Edits to a nanobody against a DUF86 domain-containing protein

The target is a DUF86 domain-containing protein, and the binder is a nanobody, with each chain numbered sequentially as shown.

Target sequence: MQRDRAYMLDIIEAAKLAVSYIENKRKEDFLNDIQCQDAVIRRLEIIGEAARRITDETMTAFPSLPWREMIGIRNIMIHEYNDVDLDIVFKTVQKDLPSLIKSLEEILK

Starting nanobody: DVQLVESGGGLVQAGGSLRLSCAASGFTFSDYPMYWGRQAPGKGREWVSGINSDGDYTAYASSVKGRFTISRDNAKNTLYLQMNNLKPEDTALYYCVKSEFTFEIYLLVGEGLDYWGQGTQVTVSS

Predicted starting complex, target first:
């Protein structure tokens, strides 16, 4: 329980960092910035790593959270890295992570 | 309950075109990425195309890229597949598919494809 809260805070922190890395960038800027790309991808991996360590008890208590999506994202980053469409990585950070952050913060109040 | 009803299939000669439609109900259509899948005779189910919830990102299997166009009308809760330059190997039962996953990254891998419609038959004669 306390450990799961720490993992959820790790997810929030990684998600906020990924959002911040692209906050004032156009997609074209992101596509031309390998350092930013690597940093974003690493934050997405951390989200998946932390989500995998959360217990079934916690996941059952909050079934509306996208647990399976969070857990699976690390494997996508590892297996598809050389062929991953960076357009969709940018879109994932821009569109999906703010919603995730909001949902997790609501639970941890 | 999730309901996905495909239409627009039929018999067409090679080189021809068809437009498939899928009427969706039982969920907030505009919140979810949507997909087309197909199953050729004697083969397993195959991902064909995906479109994000906003409709501004699309992905295609290599076998259909450049010939098929996925689109959606969120006001009508309808998904479309425009199929041009059809080939006999496109013969299959075509399915409208909803994913449980909403993260955009999953459009590339076609994962979480849990809800399939009844299908509409497309037959391409030589």
């Amino acid at each position: 329980m306390q450990r799961d809260r720490a993992y959820m805070l790790d997810i929030i922190e990684a998600a906020k960092l990924a959002v911040s890395y692209i906050e004032n960038k156009r997609k074209e800027d992101f596509l031309n910035d390998i350092q930013c790309q690597d940093a974003v991808i690493r934050r997405l991996e951390i989200i998946g790593e932390a989500a995998r360590r959360i217990t079934d008890e916690t996941m059952t208590a909050f079934p509306s959270l996208p647990w399976r999506e969070m857990i699976g994202i690390r494997n996508i980053m590892i297996h598809e890295y050389n062929d991953v469409d960076l357009d969709i990585v940018f879109k994932t950070v821009q569109k999906d992570l703010p919603s995730l952050i909001k949902s997790l913060e609501e639970i941890l109040k | 309950d999730v309901q996905l009803v495909e239409s627009g299939g039929g018999l067409v000669q090679a080189g021809g075109s068809l437009r498939l439609s899928c009427a969706a109900s039982g969920f907030t259509f505009s919140d979810y990425p949507m997909y087309w899948g197909r199953q050729a005779p004697g083969k397993g189910r195959e991902w064909v195309s995906g479109i994000n919830s906003d409709g501004d990102y699309t992905a295609y299997a290599s076998s259909v890229k450049g010939r098929f166009t996925i689109s959606r009308d969120n006001a009508k809760n309808t998904l479309y597949l425009q199929m041009n330059n059809l080939k006999p190997e496109d013969t299959a039962l075509y399915y409208c598919v909803k994913s449980e996953f909403t993260f955009e990254i999953y459009l590339l891998v076609g994962e979480g494809l849990d809800y399939w419609g009844q299908g509409t038959q497309v037959t391409v004669s030589s």

The complexes and the binding outcomes described here are all computed from models of target and binder; none has been measured.

The first round makes two edits, Y57G in the second binding loop (CDR2) and F103Y in the third (CDR3). In the start, Tyr57 hydrogen-bonds to target Asp85 and packs against Asp85 and Ile88, while Phe103 sits on Pro66, Glu69 and Asp96. The double edit is predicted to bind better, and it becomes the reference. Gly57 keeps only marginal contact, but the side chain of Tyr103 now hydrogen-bonds to the backbone of Ser64 and still packs on Pro66 and Asp96. The added hydroxyl probably helps, though the whole pose shifts and the two edits cannot be separated.

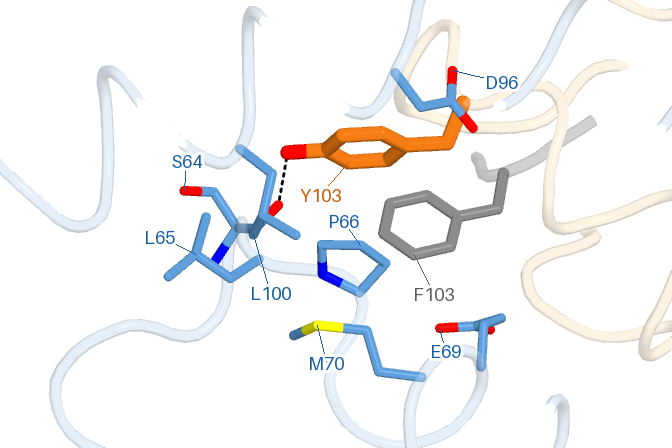
Close-up of F103Y, with the old side chain in gray, the new one in orange and target residues, including Ser64, Pro66 and Asp96, in blue. Here and below, any dashes link polar atoms that lie close in one sampled model; the description keeps to bonds found in a majority of the models.

The next round pairs V109L with E111D, both in CDR3. Val109 packs on target Glu69, Gly72 and Ile73, and Glu111 rests against Glu69. By the score the result is superior to the reference, so both edits are carried forward. Leu109 keeps Glu69 and Gly72 but gives up Ile73, which neighboring Leu108 picks up. Asp111 still touches Glu69, with two like charges close together. The contacts offer no clear reason for the gain.

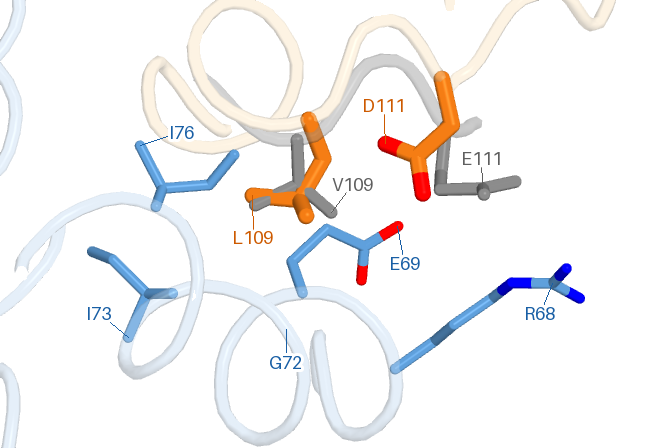
Close-up of V109L and E111D beside target residues Glu69, Gly72 and Ile73.

D54W and L109R come next. Asp54, in CDR2, forms a salt bridge with target Lys91, and Leu109 packs on Glu69 and Gly72. This pair is predicted to bind far worse, and the reference stands. The model finds no dependable placement for the new side chains, so there are no new contacts to read. Tryptophan cannot replace the negative charge that Asp54 offers Lys91, which may contribute.

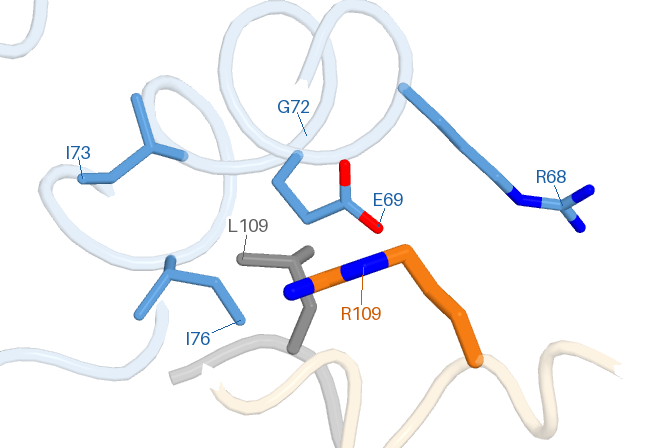
Close-up of L109R, laid onto the earlier design's pose, near target residues Glu69, Gly72 and Ile73.

F101G and Y103F both fall in CDR3. Phe101 packs on Ser64, and Tyr103 holds the backbone of Ser64 through its side chain while lying on Pro66 and Asp96. The score puts this variant far below the reference, which is kept. Its pose is too uncertain to interpret. Phenylalanine lacks the hydroxyl needed for the Ser64 hydrogen bond and glycine has no side chain to pack, so either loss could matter.

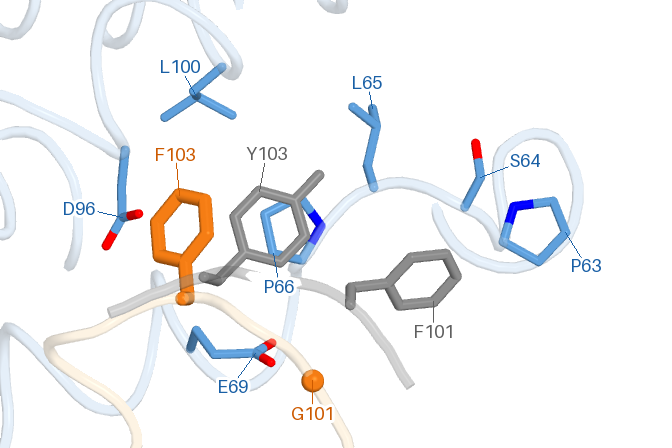
Close-up of F101G and Y103F near target residues Ser64, Pro66 and Asp96.

One round reaches into the first binding loop (CDR1) with D31A and joins it to E104G in CDR3. Asp31 hydrogen-bonds to Lys95 through its backbone; Glu104 makes a salt bridge with Lys95, packs on Lys91, Lys95 and Asp96, and uses its backbone to bond Asp96. The outcome is much worse predicted binding, and neither edit is kept. No reliable interface emerges. The likelier culprit is glycine at 104, which removes a charged side chain facing two lysines.

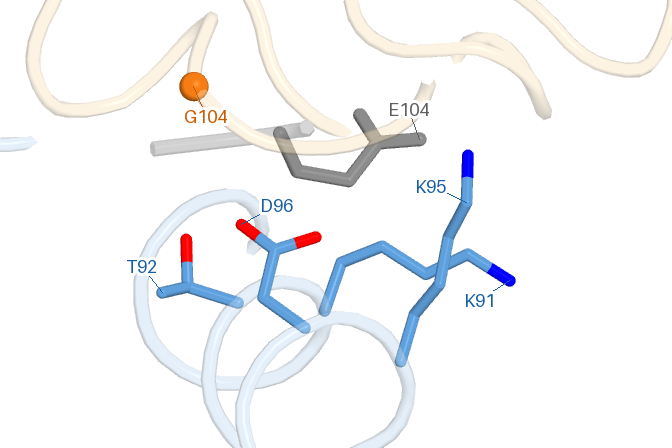
Close-up of E104G, laid onto the earlier design's pose, near target residues Lys91, Lys95 and Asp96.

Now D56N in CDR2 is combined with Y106F in CDR3. Asp56 pairs with target Lys27 but also lies close to the like-charged Asp87, and Tyr106 packs on Glu69. The pair is inferior to the reference by a wide margin, and the reference is unchanged. The modeled placement is not trustworthy. Asparagine gives up the attraction to Lys27 and the repulsion from Asp87 together, so the contacts do not say which edit does the harm.

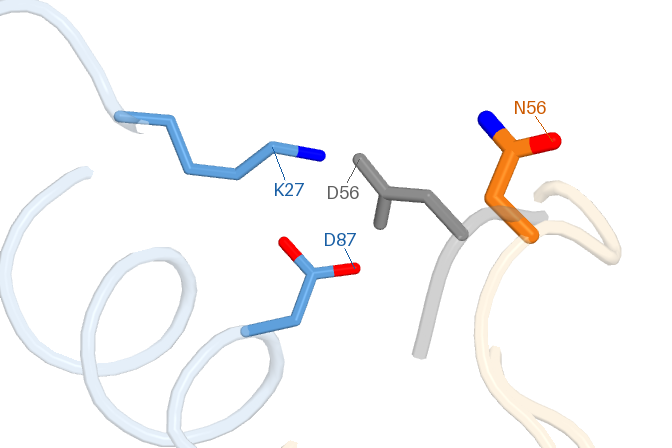
Close-up of D56N near target residues Lys27 and Asp87.

D54H and G57I are both CDR2 edits. Asp54 again supplies the salt bridge to Lys91, whereas Gly57 only grazes Asp85, Asp87 and Ile88. Together they are predicted to bind far worse, so the reference remains. Once more the model does not commit to an interface. Histidine does not carry the negative charge that pairs with Lys91, a plausible part of the loss; the effect of isoleucine cannot be isolated.

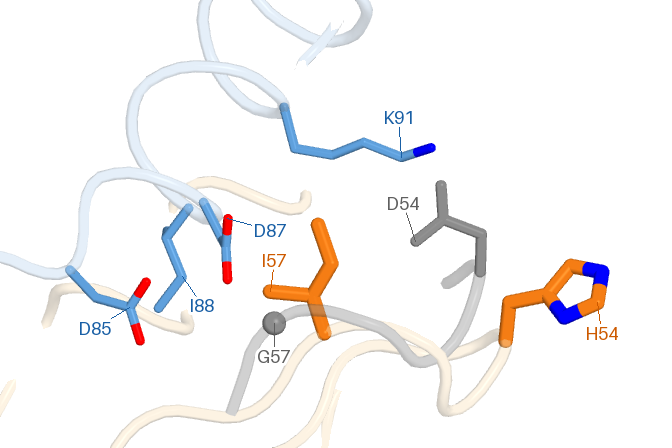
Close-up of D54H and G57I near target residues Asp85, Ile88 and Lys91.

L109G and D111P alter the far end of CDR3. Leu109 packs on Glu69 and Gly72, and Asp111 touches Glu69 despite the shared charge. By the score this version is far inferior, and it is dropped. Gly109 scarcely reaches Glu69 and Pro111 has no lasting contact. Hydrogen bonds elsewhere also go: those from the backbones of Asp31 and Thr102 to Lys95, and that from the side chain of Tyr103 to Ser64. Lost side-chain bulk at 109 is a reasonable suspect, with a contribution from proline possible.

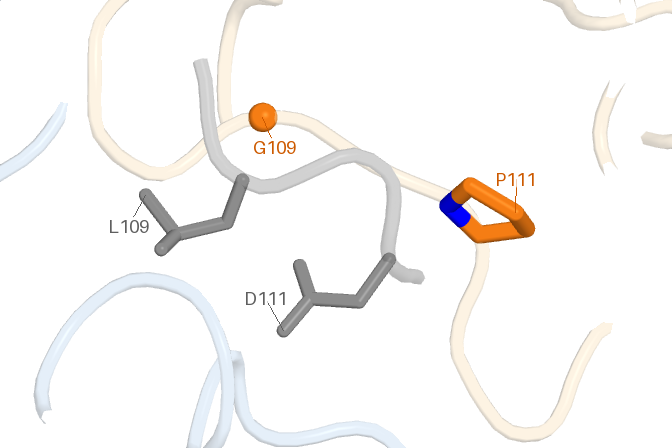
Close-up of L109G and D111P, with the old binder laid onto the new pose and no target residue close enough to be drawn.

Y103W is tried alongside L109R. Tyr103 bonds to the Ser64 backbone and packs on Pro66 and Asp96; Leu109 covers Glu69 and Gly72. Predicted binding falls far below the reference, which is retained. Trp103 actually gains neighbors, packing on Pro66, Glu69, Met70, Ile73, Asp96, Leu97 and Leu100, and Arg109 packs on Ile76. But the pose shifts, the Ser64 hydrogen bond disappears, and Asp56 trades Lys27 for Lys91. More contact does not mean better predicted binding here, perhaps because the larger tryptophan forces the rearrangement.

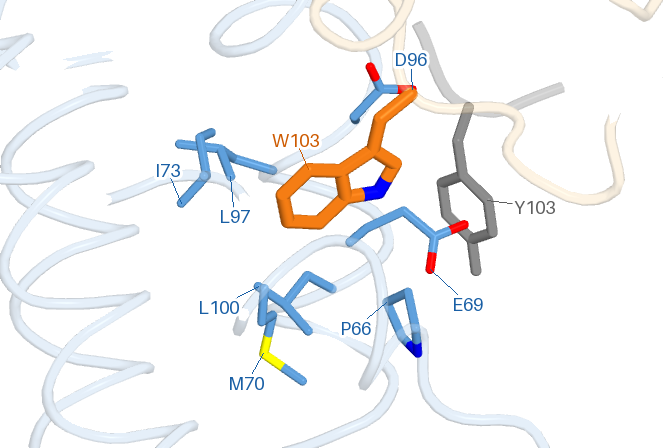
Close-up of Y103W near target residues Pro66, Met70, Ile73 and Leu100.

A59V, at the edge of CDR2, accompanies Y103N. Ala59 makes only slight contact with Ile88, while Tyr103 has its familiar hold on Ser64, Pro66 and Asp96. The design is predicted to bind much worse, and the reference does not move. Its contacts cannot be assigned with confidence. Asparagine is polar but lacks tyrosine's aromatic ring, so weaker packing on Pro66 is one possible reason.

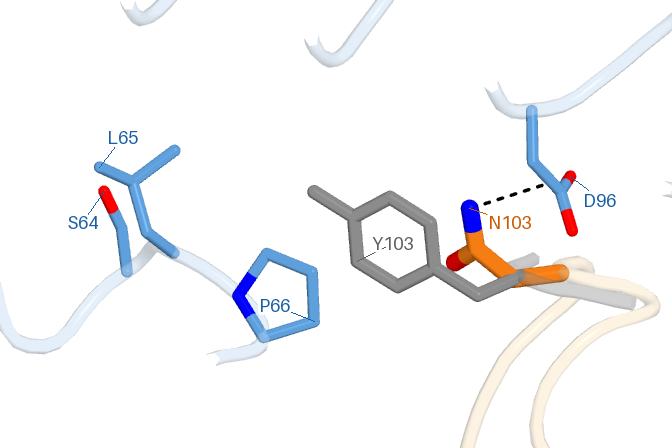
Close-up of Y103N near target residues Ser64, Pro66 and Asp96.

T58H in CDR2 joins E104W in CDR3. Thr58 hydrogen-bonds to Asp85 through its backbone, and Glu104 provides the salt bridge to Lys95 along with packing on Lys91 and Asp96. The score is far inferior to the reference's, so both edits are set aside. The model gives no firm interface. Tryptophan has bulk but no negative charge, and losing the partner for Lys95 probably hurts.

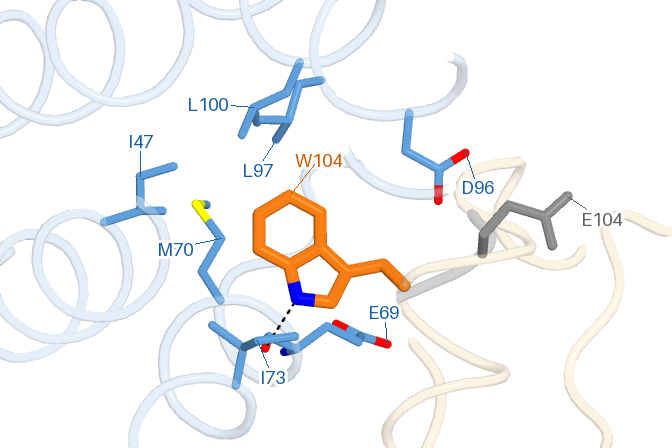
Close-up of E104W near target residues Glu69, Ile73, Asp96 and Leu100.

T102K and Y103L are neighbors in CDR3. Thr102 bonds to Lys95 through its backbone, and Tyr103 spans Ser64, Pro66 and Asp96. This variant is predicted to bind far worse and does not replace the reference. No settled pose is available. Lysine at 102 would bring a positive charge near Lys95, and leucine at 103 cannot make the side-chain hydrogen bond to Ser64; either could contribute.

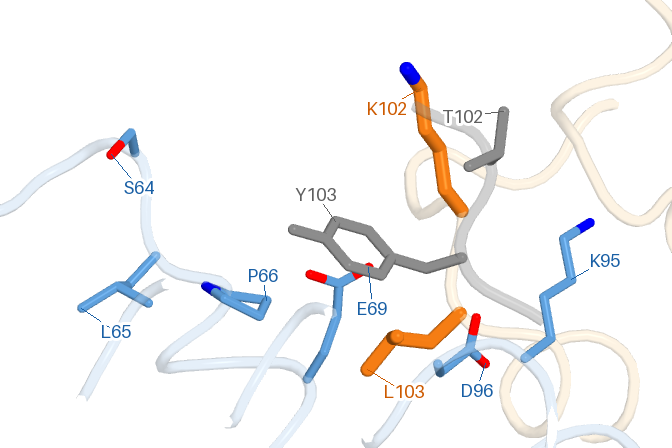
Close-up of T102K and Y103L near target residues Ser64, Pro66 and Lys95.

D56L and T58K are two CDR2 edits. Asp56 has its salt bridge with Lys27 and its like-charged neighbor Asp87; Thr58 contributes a backbone hydrogen bond to Asp85. The combination is superior by the score and becomes the new reference. Leu56 still packs on Lys27, Lys58 keeps the backbone bond to Asp85, and nearby Asn52 gains packing on Ile88 and Lys91. A likely reason is charge: an acid leaves the vicinity of Asp87 and a base arrives near Asp85, though the two effects are not separated.

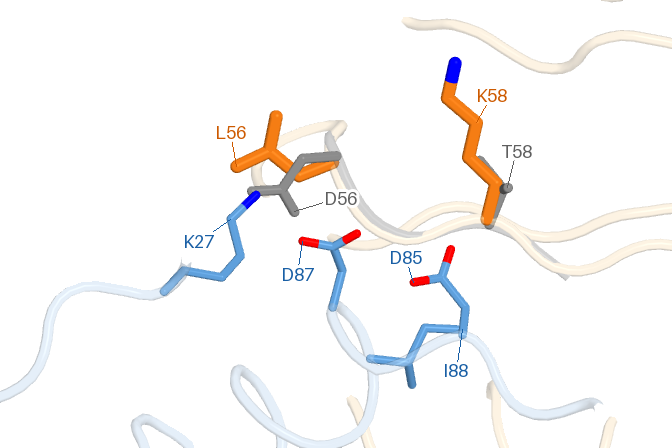
Close-up of D56L and T58K near target residues Lys27, Asp85, Asp87 and Ile88.

I105E and L109N both make CDR3 more polar. Ile105 packs on Glu69, Ile73 and Thr92 and bonds to Asp96 through its backbone; Leu109 covers Glu69 and Gly72. Predicted binding is far worse, leaving the reference in place. The model cannot place the interface reliably. A negative charge at 105 suits neither greasy Ile73 nor acidic Glu69 and Asp96, which may explain much of the drop.

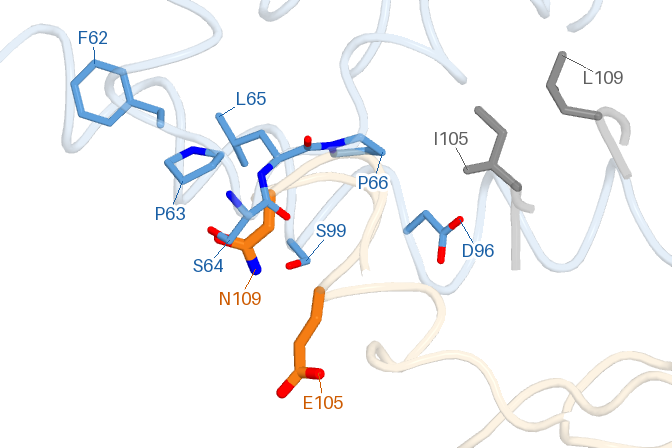
Close-up of I105E and L109N, laid onto the earlier design's pose, near target residues Ser64, Pro66 and Asp96.

K58D is paired with L109A. Lys58 keeps a backbone hydrogen bond to Asp85, and Leu109 packs on Glu69 and Gly72. The result is far inferior by the score, and the reference holds. Both positions keep their listed contacts, but Asp58 now sits by like-charged Asp85, and Asn52 and Asp54 lose packing on Lys91. Repulsion at Asp85 is a sensible explanation, with the smaller alanine possibly adding to it.

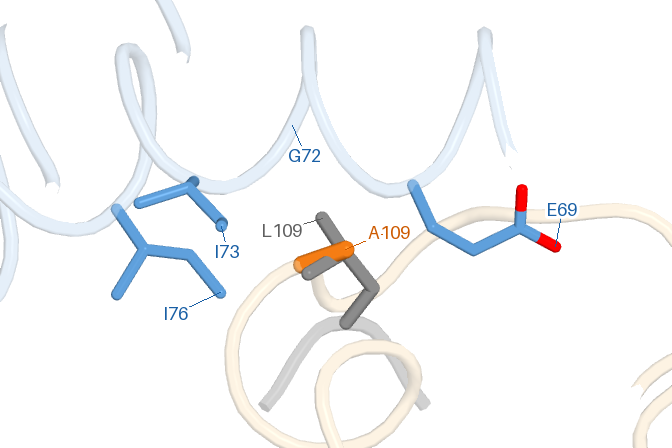
Close-up of L109A near target residues Glu69, Gly72, Ile73 and Ile76.

Y106H and L108M change two CDR3 residues. Tyr106 packs on Glu69, and Leu108 lies on Ile73 and Ile88. The pair is predicted to bind far worse, so neither is adopted. Locally the contacts look as good or better: His106 adds a hydrogen bond to Glu69, and Met108 adds Val84. Elsewhere, Asn52 and Asp54 lose packing on Lys91, and Asn52 also leaves Ile88. That loss accompanies the drop without fully explaining it.

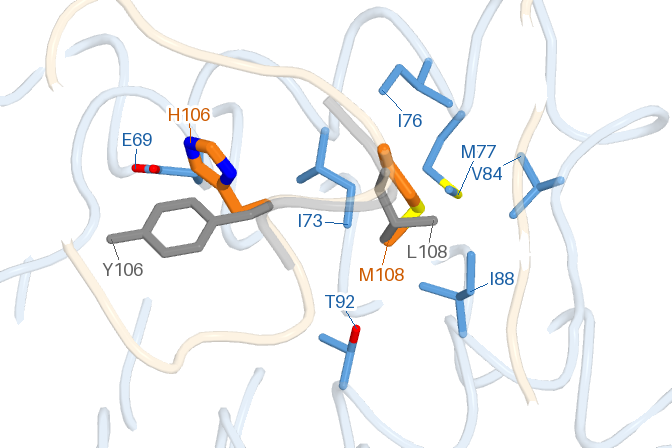
Close-up of Y106H and L108M near target residues Glu69, Ile73, Val84 and Ile88.

S53L in CDR2 is tested with L108V in CDR3. Ser53 only brushes Lys91 and Lys95, while Leu108 packs on Ile73 and Ile88. The variant falls far below the reference in predicted binding and is not carried forward. With no dependable pose, the contacts cannot explain why. Valine is smaller than leucine and may fill the space by Ile73 and Ile88 less well, but leucine at 53 could equally be at fault.

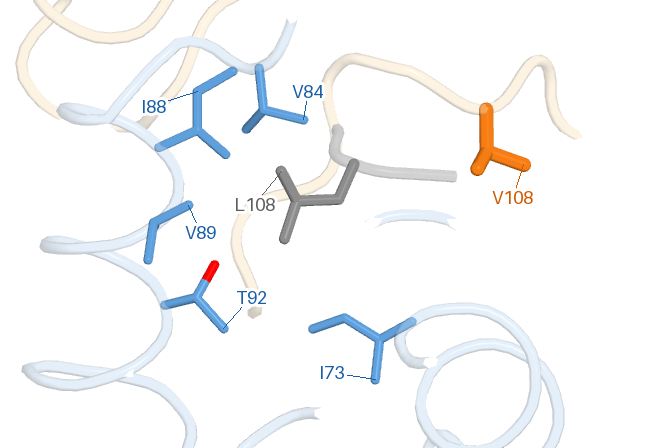
Close-up of L108V, laid onto the earlier design's pose, near target residues Ile73, Ile88 and Thr92.

The best design overall is therefore the one carrying Y57G, F103Y, V109L, E111D, D56L and T58K, and it is predicted to bind far better than the start.

Final nanobody: DVQLVESGGGLVQAGGSLRLSCAASGFTFSDYPMYWGRQAPGKGREWVSGINSDGLGKAYASSVKGRFTISRDNAKNTLYLQMNNLKPEDTALYYCVKSEFTYEIYLLLGDGLDYWGQGTQVTVSS

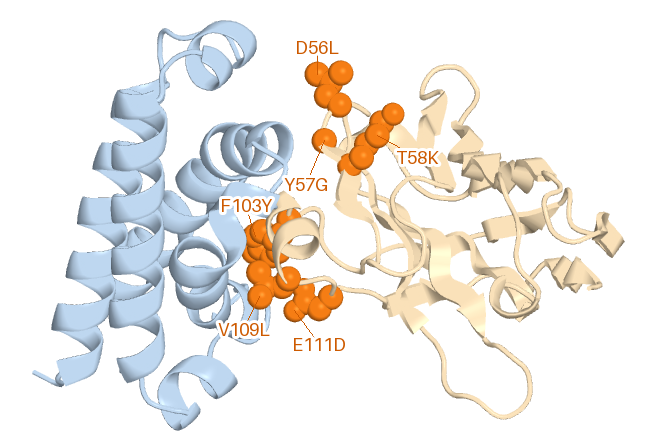
The whole final complex, with the target in pale blue, the binder in pale orange and the side chains that differ from the start as orange spheres.

What this target wants, as far as the predictions show, is a CDR3 that matches a mixed surface. They favor tyrosine at 103, which combines an aromatic ring on Pro66 with a side-chain hydrogen bond to the Ser64 backbone; phenylalanine, tryptophan, asparagine and leucine all appear in poorer designs. They favor an acid at 104 to meet Lys95, and greasy side chains at 105 and 108 against Ile73, with 108 also reaching Ile88. Leucine at 109 is the best residue seen, since arginine, glycine, asparagine and alanine all coincide with large losses. In CDR2, Asp54 suits Lys91, while leucine at 56 and lysine at 58 suit a neighborhood containing Asp85 and Asp87. What to avoid is an added acid beside Asp85, a charge among the greasy contacts at 105, and the loss of acids that face Lys91 and Lys95. Extra contact alone is no safe guide, as tryptophan at 103 shows. Every round changes two residues at once, so these preferences are inferences about positions, not proven effects of single edits.